# Designing an antibody against a TACK group nucleotidyl transferase domain protein

The target is a polymerase nucleotidyl transferase domain-containing protein from the TACK group of archaea. Its site spans helices, strands and loops, mixing charged and hydrophobic side chains.

Target sequence: MLRKSSSSVKIYYPKHDLAEVVEELGKAMQTLSKELGIEKVTLFGSYAKNRYTVSSDIDILVVYDEKVCDEDKVYKAIRKRVKLSRLEPHLITKTEYSRVRGSRWIRTIEKEGIIIFNKT

Starting antibody Fv: VH: QVQLVQSGAEVKKPGASVKVSCKASGYTFPMYYIHWVRQAPGQGLEWMGRILFLFGITKYAPRLQDRVTMTRDTSTSTVYMELSSLRSEDTAVYYCARLPGFTQGYWGQGTTVTVSS VL: DVVMTQSPLSLPVTLGQPASISCKSSQSLVFNNEVQGVNWFQQRPGQSPRRLIYWGSKRDSGVPDRFSGSGSGTDFTLKISRVEAEDVGVYYCMQLLVTPPTFGQGTRLEIK

Co-folded model of the target and the binder:
């Protein structure tokens, strides 16, 4: 529910708050993960840092097993299931992820991100 | 502000190779694809391939995959596209571009490559 | 590969009148009710392409509201409600849903 300000300034709110994003993504990954070979999903960027605005993307890193599914199918299934505005999936295979997991960029995502799904 | 700045025009003979650079600036996080798209004189746009900058992972258009190589240098934020065994029909303006799903797209200024005998 | 077919290829329009450009794909590009895998680009003479519309109907930053995208399945349309002199150029549709990404042939918009 939006609370209208008494000032003359228009206030624009993001369509989705962080709690909604985490919940919707978590529910989606529980239903999609086996079929698509999804191994790990991490929310990163402005949403994970709680610095999002109305124009911010919802960035997720999706690690999937290339022996189970291909990139186009994983992407389409996520877009079809997840109804979040500005969702930006970044897909990487399990094999590719293992080769880069020690890099500065992956360490940043792991430090600042919110793990949505991780296969046990 | 995000900018993609490409190397200058090139004139090549048939059979030679060309390597075009594309330097990205204004990015704070390197998780993006850089696409290469070319446009022959008076013609439409043709996708050549893409590279995931962070990890150097590439995909190429099937018609070009035997002749195109894309690489990147993370220390200079630069992507390279090399096309070998040049033919006259490779004469075109070559663009690098970021073509994301929801964020704003960005295009380099274009690099004219002329292949003539 | 997904083939993107534009029509018309040449579109002379009187200033202030509407314009409509069609793009047909060889396979469906719709994957939910709110998102389509079609982008529209404008290329003014001598310039790099500029994205106008992404995901079938969403305007990119700084794009005037006289531009709109619509369609579903395999049939997509870019409309300009009132053509202005600055709209001269070539318009391309593009799909970015299925690898490899593919473009339509382009539609040249001219003021008559």
């Amino acid at each position: 529910m939006l609370r209208k300000s008494s000032s003359s300034v228009k206030i624009y709110y993001p369509k989705h708050d962080l709690a909604e994003v985490v919940e919707e993504l978590g529910k989606a990954m529980q239903t999609l993960s086996k079929e698509l070979g999804i191994e790990k999903v991490t929310l990163f960027g402005s949403y994970a840092k709680n610095r999002y605005t109305v124009s911010s993307d919802i960035d997720i890193l999706v690690v999937y097993d290339e022996k189970v599914c291909d990139e186009d199918k994983v992407y389409k299934a996520i877009r079809k299931r997840v109804k979040l505005s500005r969702l930006e999936p970044h897909l990487i295979t399990k094999t590719e992820y293992s080769r880069v997991r020690g890099s500065r960029w992956i360490r940043t995502i792991e430090k600042e991100g919110i793990i949505i799904f991780n296969k046990t | 502000q995000v900018q993609l700045v490409q190397s200058g025009a090139e004139v090549k003979k048939p059979g030679a190779s060309v390597k075009v650079s594309c330097k990205a600036s204004g990015y704070t996080f390197p998780m993006y694809y850089i696409h290469w798209v070319r446009q022959a004189p008076g013609q439409g746009l043709e996708w050549m391939g893409r590279i995931l900058f962070l990890f150097g992972i590439t995909k190429y258009a099937p018609r070009l995959q035997d002749r195109v190589t894309m690489t990147r240098d993370t220390s200079t934020s630069t992507v390279y596209m090399e096309l070998s065994s040049l033919r006259s029909e490779d004469t075109a303006v070559y663009y690098c571009a970021r073509l994301p799903g929801f964020t704003q797209g960005y295009w380099g200024q274009g690099t004219t490559v002329t292949v003539s005998s | 590969d997904v083939v993107m077919t534009q029509s018309p290829l040449s579109l002379p329009v009187t200033l202030g009148q509407p314009a409509s450009i069609s793009c047909k794909s060889s396979q469906s590009l719709v994957f939910n009710n709110e998102v389509q895998g079609v982008n529209w680009f404008q290329q003014r003479p001598g310039q790099s392409p500029r994205r106008l519309i992404y995901w079938g109907s969403k305007r990119d930053s700084g794009v005037p509201d006289r531009f709109s995208g619509s369609g579903s399945g395999t049939d997509f349309t870019l409309k300009i409600s009132r053509v202005e002199a600055e709209d001269v150029g070539v318009y391309y549709c593009m799909q970015l849903l299925v690898t490899p990404p593919t473009f339509g042939q382009g539609t040249r918009l001219e003021i008559k």

Antibody residues are labelled VH or VL and numbered sequentially along each chain. All interfaces and binding effects here are computed, not measured. Each round mutates the incumbent, the best design so far.

## Round 1

What is VH Arg50Asn likely to do to binding? In CDR-H2, the arginine forms a salt bridge with target Glu71.

Result: Likely diminish it, by a large predicted margin. The variant has no reliable binding pose. Asparagine is short and neutral, so losing the charge pair is the probable cause.

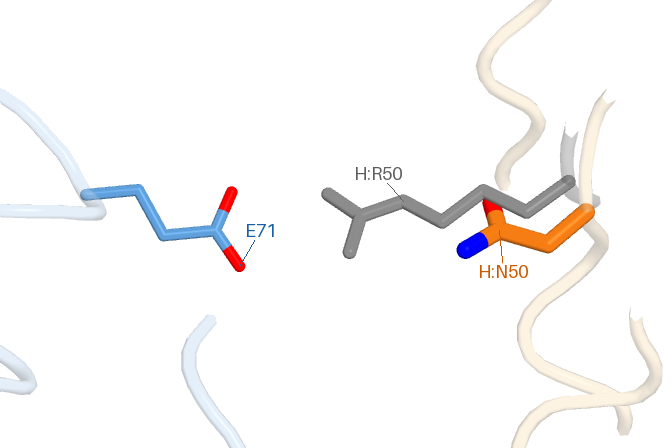
VH Arg50Asn near target Glu71, with the old side chain gray, the new one orange and the target blue. Here and below, any dashes link polar atoms that lie close in one sampled model; the text follows the consensus of the predictions, so the two can differ.

## Round 2

Does VH Phe55Tyr with VL Thr99Ser leave binding intact? The CDR-H2 phenylalanine rests against target Val100 and Ile106, while the CDR-L3 threonine hydrogen-bonds to target Asp72 through backbone and side chain.

Result: No, predicted binding is badly impaired, and the antibody's placement becomes uncertain. Tyrosine may push a hydroxyl into a greasy patch, and serine lacks a methyl group that may orient the hydrogen bonding. Either could be responsible.

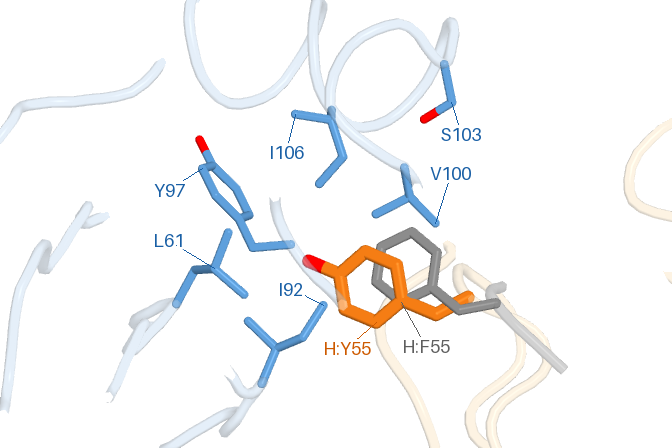
VH Phe55Tyr among target residues including Leu61, Val100 and Ile106.

## Round 3

Does VH Arg50Tyr with VH Lys59His improve binding? Both original CDR-H2 residues form salt bridges with target Glu71.

Result: No, it makes modelled binding far worse, with no dependable pose. Neither replacement is reliably positive, which probably leaves the glutamate without a countercharge.

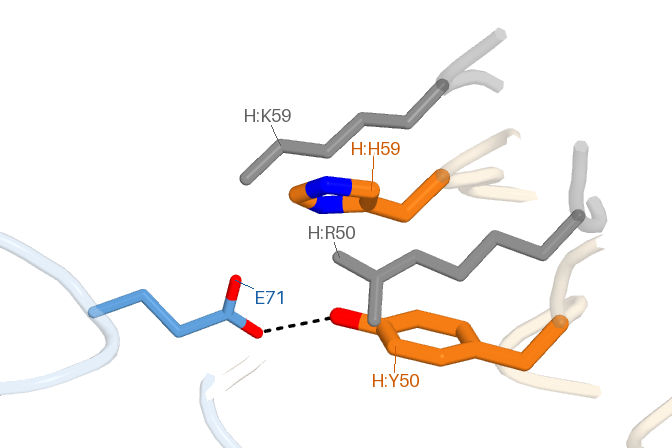
VH Arg50Tyr and VH Lys59His beside target Glu71.

## Round 4

How does binding shift, if at all, with VL Leu97Met? This CDR-L3 leucine lies against target Tyr75 and Lys76.

Result: It shifts upward in the prediction, and the variant becomes the incumbent. Methionine keeps only the Lys76 contact, so the contacts alone do not explain the gain. Its flexible, unbranched chain may fit the helix surface more comfortably.

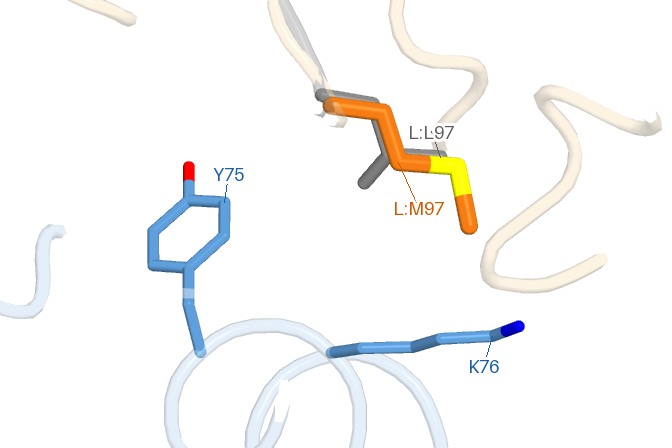
VL Leu97Met beside target Tyr75 and Lys76.

## Round 5

True or false: would VL Met97Phe with VL Thr99Ala outperform the incumbent? In CDR-L3, the methionine touches target Lys76 and the threonine hydrogen-bonds to target Asp72.

Result: False, it is predicted to underperform severely, and no clear pose emerges. Alanine cannot make the side-chain hydrogen bond, and a rigid ring may crowd the helix, but these effects cannot be separated.

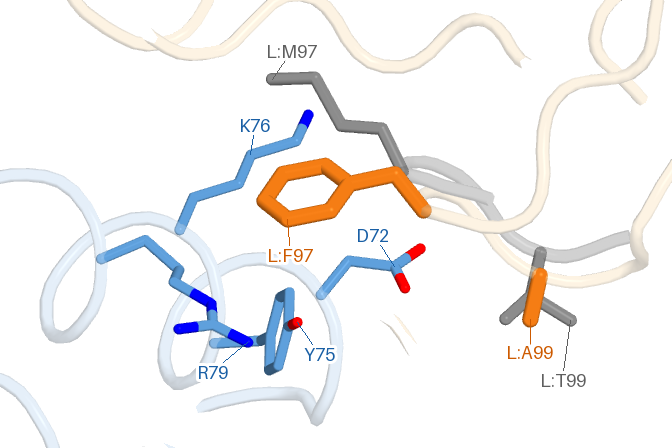
VL Met97Phe and VL Thr99Ala with target Asp72, Tyr75, Lys76 and Arg79.

## Round 6

Is VL Thr99Asp bad news for binding? The threonine's backbone and hydroxyl both engage target Asp72.

Result: Yes, the computed loss is large, and the complex cannot be placed with confidence. Replacing a hydrogen-bond donor with a negative charge probably repels the target aspartate.

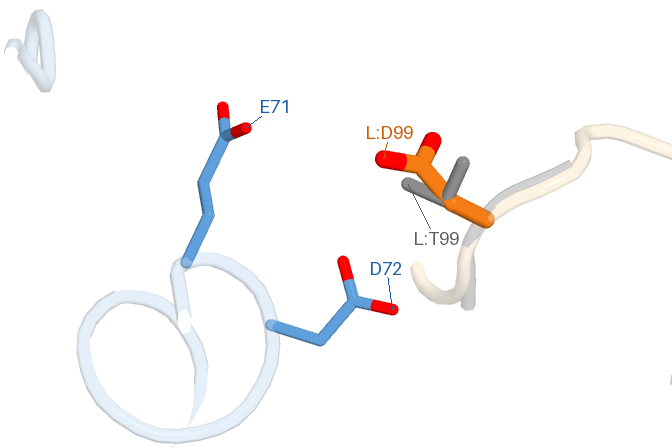
VL Thr99Asp laid onto the earlier design's pose, near target Glu71 and Asp72.

## Round 7

What are VH Pro30Leu and VL Trp55Val likely to do to binding? The CDR-H1 proline meets target Trp105, and the CDR-L2 tryptophan lies against target Arg79.

Result: Likely diminish it, and sharply; the prediction offers no trustworthy pose. Removing proline may loosen its loop, while valine lacks the broad aromatic face that suits arginine. Neither mutation can be singled out.

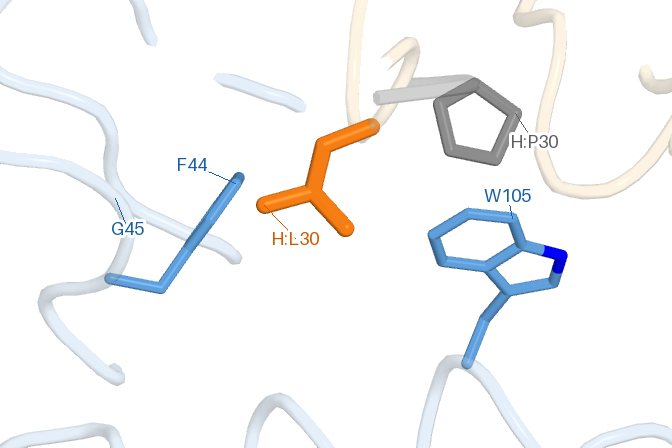
VH Pro30Leu near target Phe44, Gly45 and Trp105.

## Round 8

Does VH Tyr33Glu leave binding intact? This CDR-H1 tyrosine only grazes target Glu71 and Leu91.

Result: Yes, and predicted binding improves, so the mutation is kept. The glutamate makes no lasting target contact, while VH Phe55 trades target Val100 for Leu61. An acid near Glu71 is not an obvious advantage; removing a bulky ring may let its neighbours settle differently.

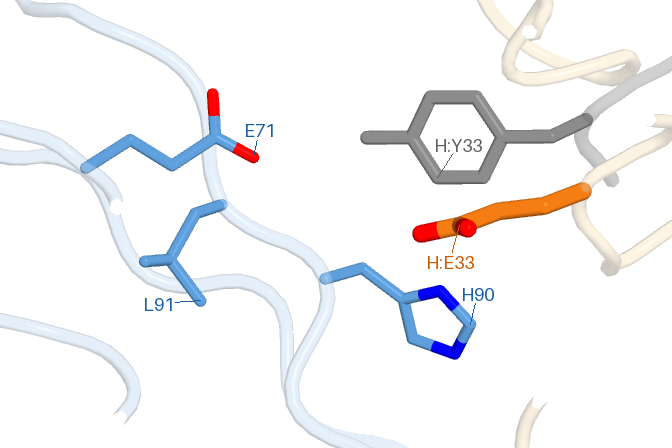
VH Tyr33Glu near target Glu71, His90 and Leu91.

## Round 9

Does VH Leu54Ile with VL Val35Leu improve binding? The CDR-H2 leucine leans on target Trp105, while the CDR-L1 valine has no consistent target partner.

Result: No, modelled binding is much worse and the pose is unresolved. Both mutations preserve hydrophobic character, so altered shape or bulk at either position is a plausible cause.

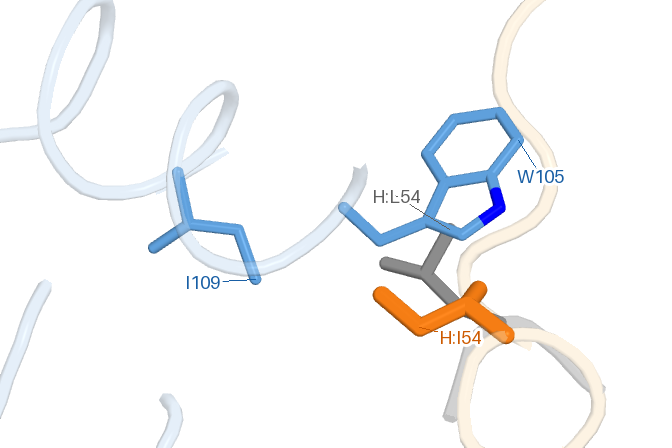
VH Leu54Ile beside target Trp105 and Ile109.

## Round 10

How does binding shift, if at all, when VH Leu54Ile is paired with VL Asn33Glu? The leucine contacts target Trp105; the CDR-L1 asparagine has no regular contact with the target.

Result: The predicted shift is upward, and both mutations join the incumbent. Isoleucine retains Trp105, the glutamate finds no stable partner, and VH Phe55 returns from target Leu61 to Val100. The acid might benefit at a distance from the target's basic residues, but credit cannot be divided. Isoleucine is tolerated here, which casts suspicion on VL Val35Leu in round 9.

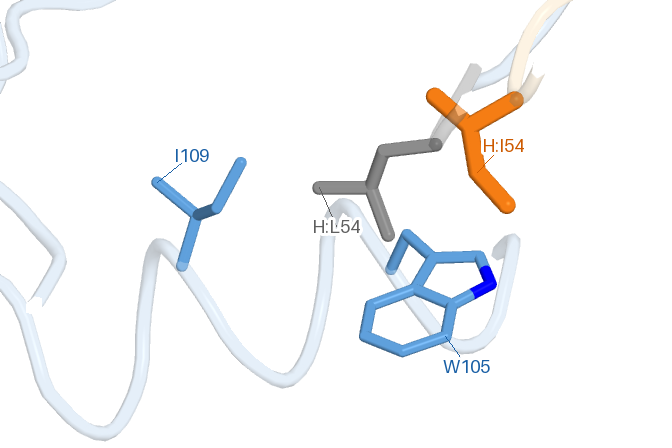
VH Leu54Ile with target Trp105 and Ile109.

## Round 11

True or false: would VL Val35Leu alone outperform the incumbent? The valine still makes no persistent target contact.

Result: False, it falls far behind in the prediction. Leucine brushes target Arg79, and VH Phe55 picks up target Leu61. These small changes do not explain the loss; the extra bulk may disturb CDR-L1.

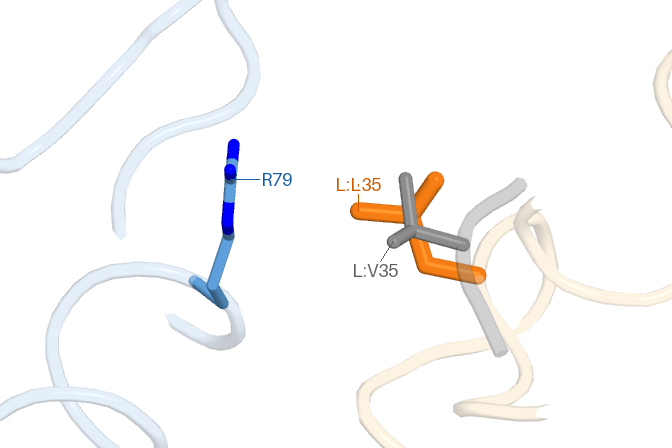
VL Val35Leu near target Arg79.

## Round 12

Is VH Lys59Asn with VH Thr103Asn bad news for binding? In the incumbent, the lysine rests against target Glu71 and forms salt bridges with it and Asp72. The CDR-H3 threonine hydrogen-bonds to target Asp57.

Result: Yes, expected binding weakens. VH Asn59 loses hold of the target, and VH Asn103 only skims target Asp57 and Glu88. VH Glu33 now lies close to the like-charged target Glu71, and VL Asn32 loses contact with target Lys83. Lost polar bonds at either mutated position could account for the decline.

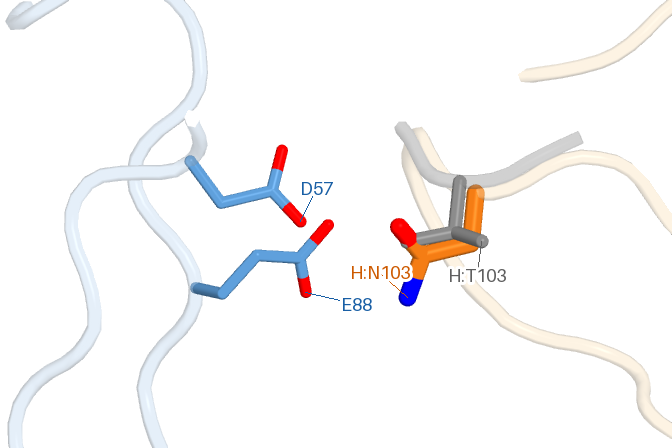
VH Thr103Asn near target Asp57 and Glu88.

## Round 13

What are VL Val35Leu and VL Val38Leu together likely to do to binding? Neither CDR-L1 valine touches the target consistently.

Result: Likely enhance it, according to the prediction, and both are carried forward. VL Leu35 brushes target Arg79, while VL Leu38 has no steady partner. VH Phe29 gains contact with target Asp59, and the backbone hydrogen bond to target Glu88 passes from VH Phe102 to VH Gly101.

Comparison with round 11 shows that adding VL Val38Leu turns a large predicted loss into a gain, perhaps by repacking the loop around VL Leu35. Its effect alone is untested.

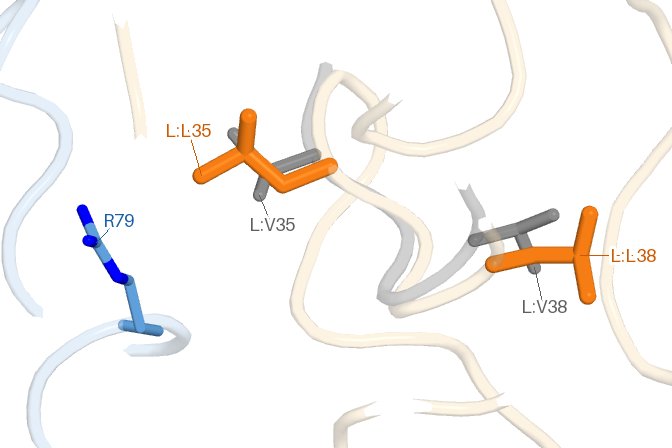
VL Val35Leu and VL Val38Leu with target Arg79.

## Round 14

Does VH Phe102Tyr with VL Phe31Met leave binding intact? The CDR-H3 ring sits against target Arg86 and Glu88, and the CDR-L1 ring against target Tyr75, Lys76 and Arg79.

Result: No, it impairs computed binding. Methionine keeps the same partners. Tyrosine still lies against Arg86 but now meets Glu88 through a backbone hydrogen bond, which VH Gly101 loses. VH Phe29 also loses target Asp59. The added hydroxyl may shift CDR-H3, or methionine may cover the helix less well than a ring.

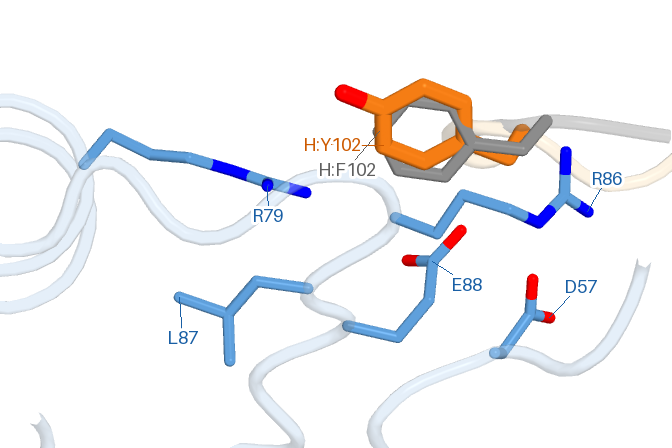
VH Phe102Tyr among target Asp57, Arg79, Arg86, Leu87 and Glu88.

## The overall best design

The round 13 design leads, with predicted binding far better than the start. It carries VH Tyr33Glu and Leu54Ile, plus VL Asn33Glu, Val35Leu, Val38Leu and Leu97Met.

Final sequence: VH: QVQLVQSGAEVKKPGASVKVSCKASGYTFPMYEIHWVRQAPGQGLEWMGRILFIFGITKYAPRLQDRVTMTRDTSTSTVYMELSSLRSEDTAVYYCARLPGFTQGYWGQGTTVTVSS VL: DVVMTQSPLSLPVTLGQPASISCKSSQSLVFNEELQGLNWFQQRPGQSPRRLIYWGSKRDSGVPDRFSGSGSGTDFTLKISRVEAEDVGVYYCMQLMVTPPTFGQGTRLEIK

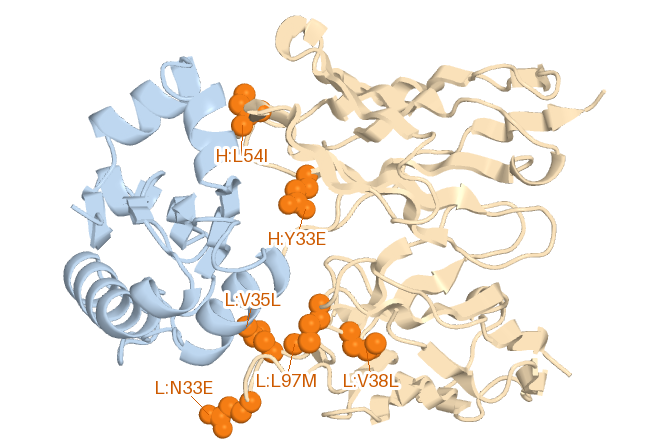
The final complex, with the target pale blue, the antibody pale orange and side chains that differ from the start as orange spheres.

## What this target wants

The predictions favor positive side chains at VH 50 and 59 facing target Glu71, and threonine at VL 99 hydrogen-bonding to target Asp72. Single mutations support VH Arg50 and VL Thr99 most directly.

They also favor hydrophobic cover around target Trp105, supplied by VH Phe29, Pro30, Met31, Ile54 and Phe55. Along the target helix bearing Lys76 and Arg79, the best design places aromatic VL Phe31 and Trp55 with flexible VL Met97, while VH Gly101 and Phe102 engage target Glu88. Evidence for keeping the rings comes only from contacts and paired mutations.

The models argue against removing the positive charges, placing an acid at VL 99, or introducing VL Leu35 without VL Leu38. They prefer glutamate to tyrosine at VH 33 despite the nearby target Glu71, so positions with little direct contact deserve attention too, each judged together with its neighbours.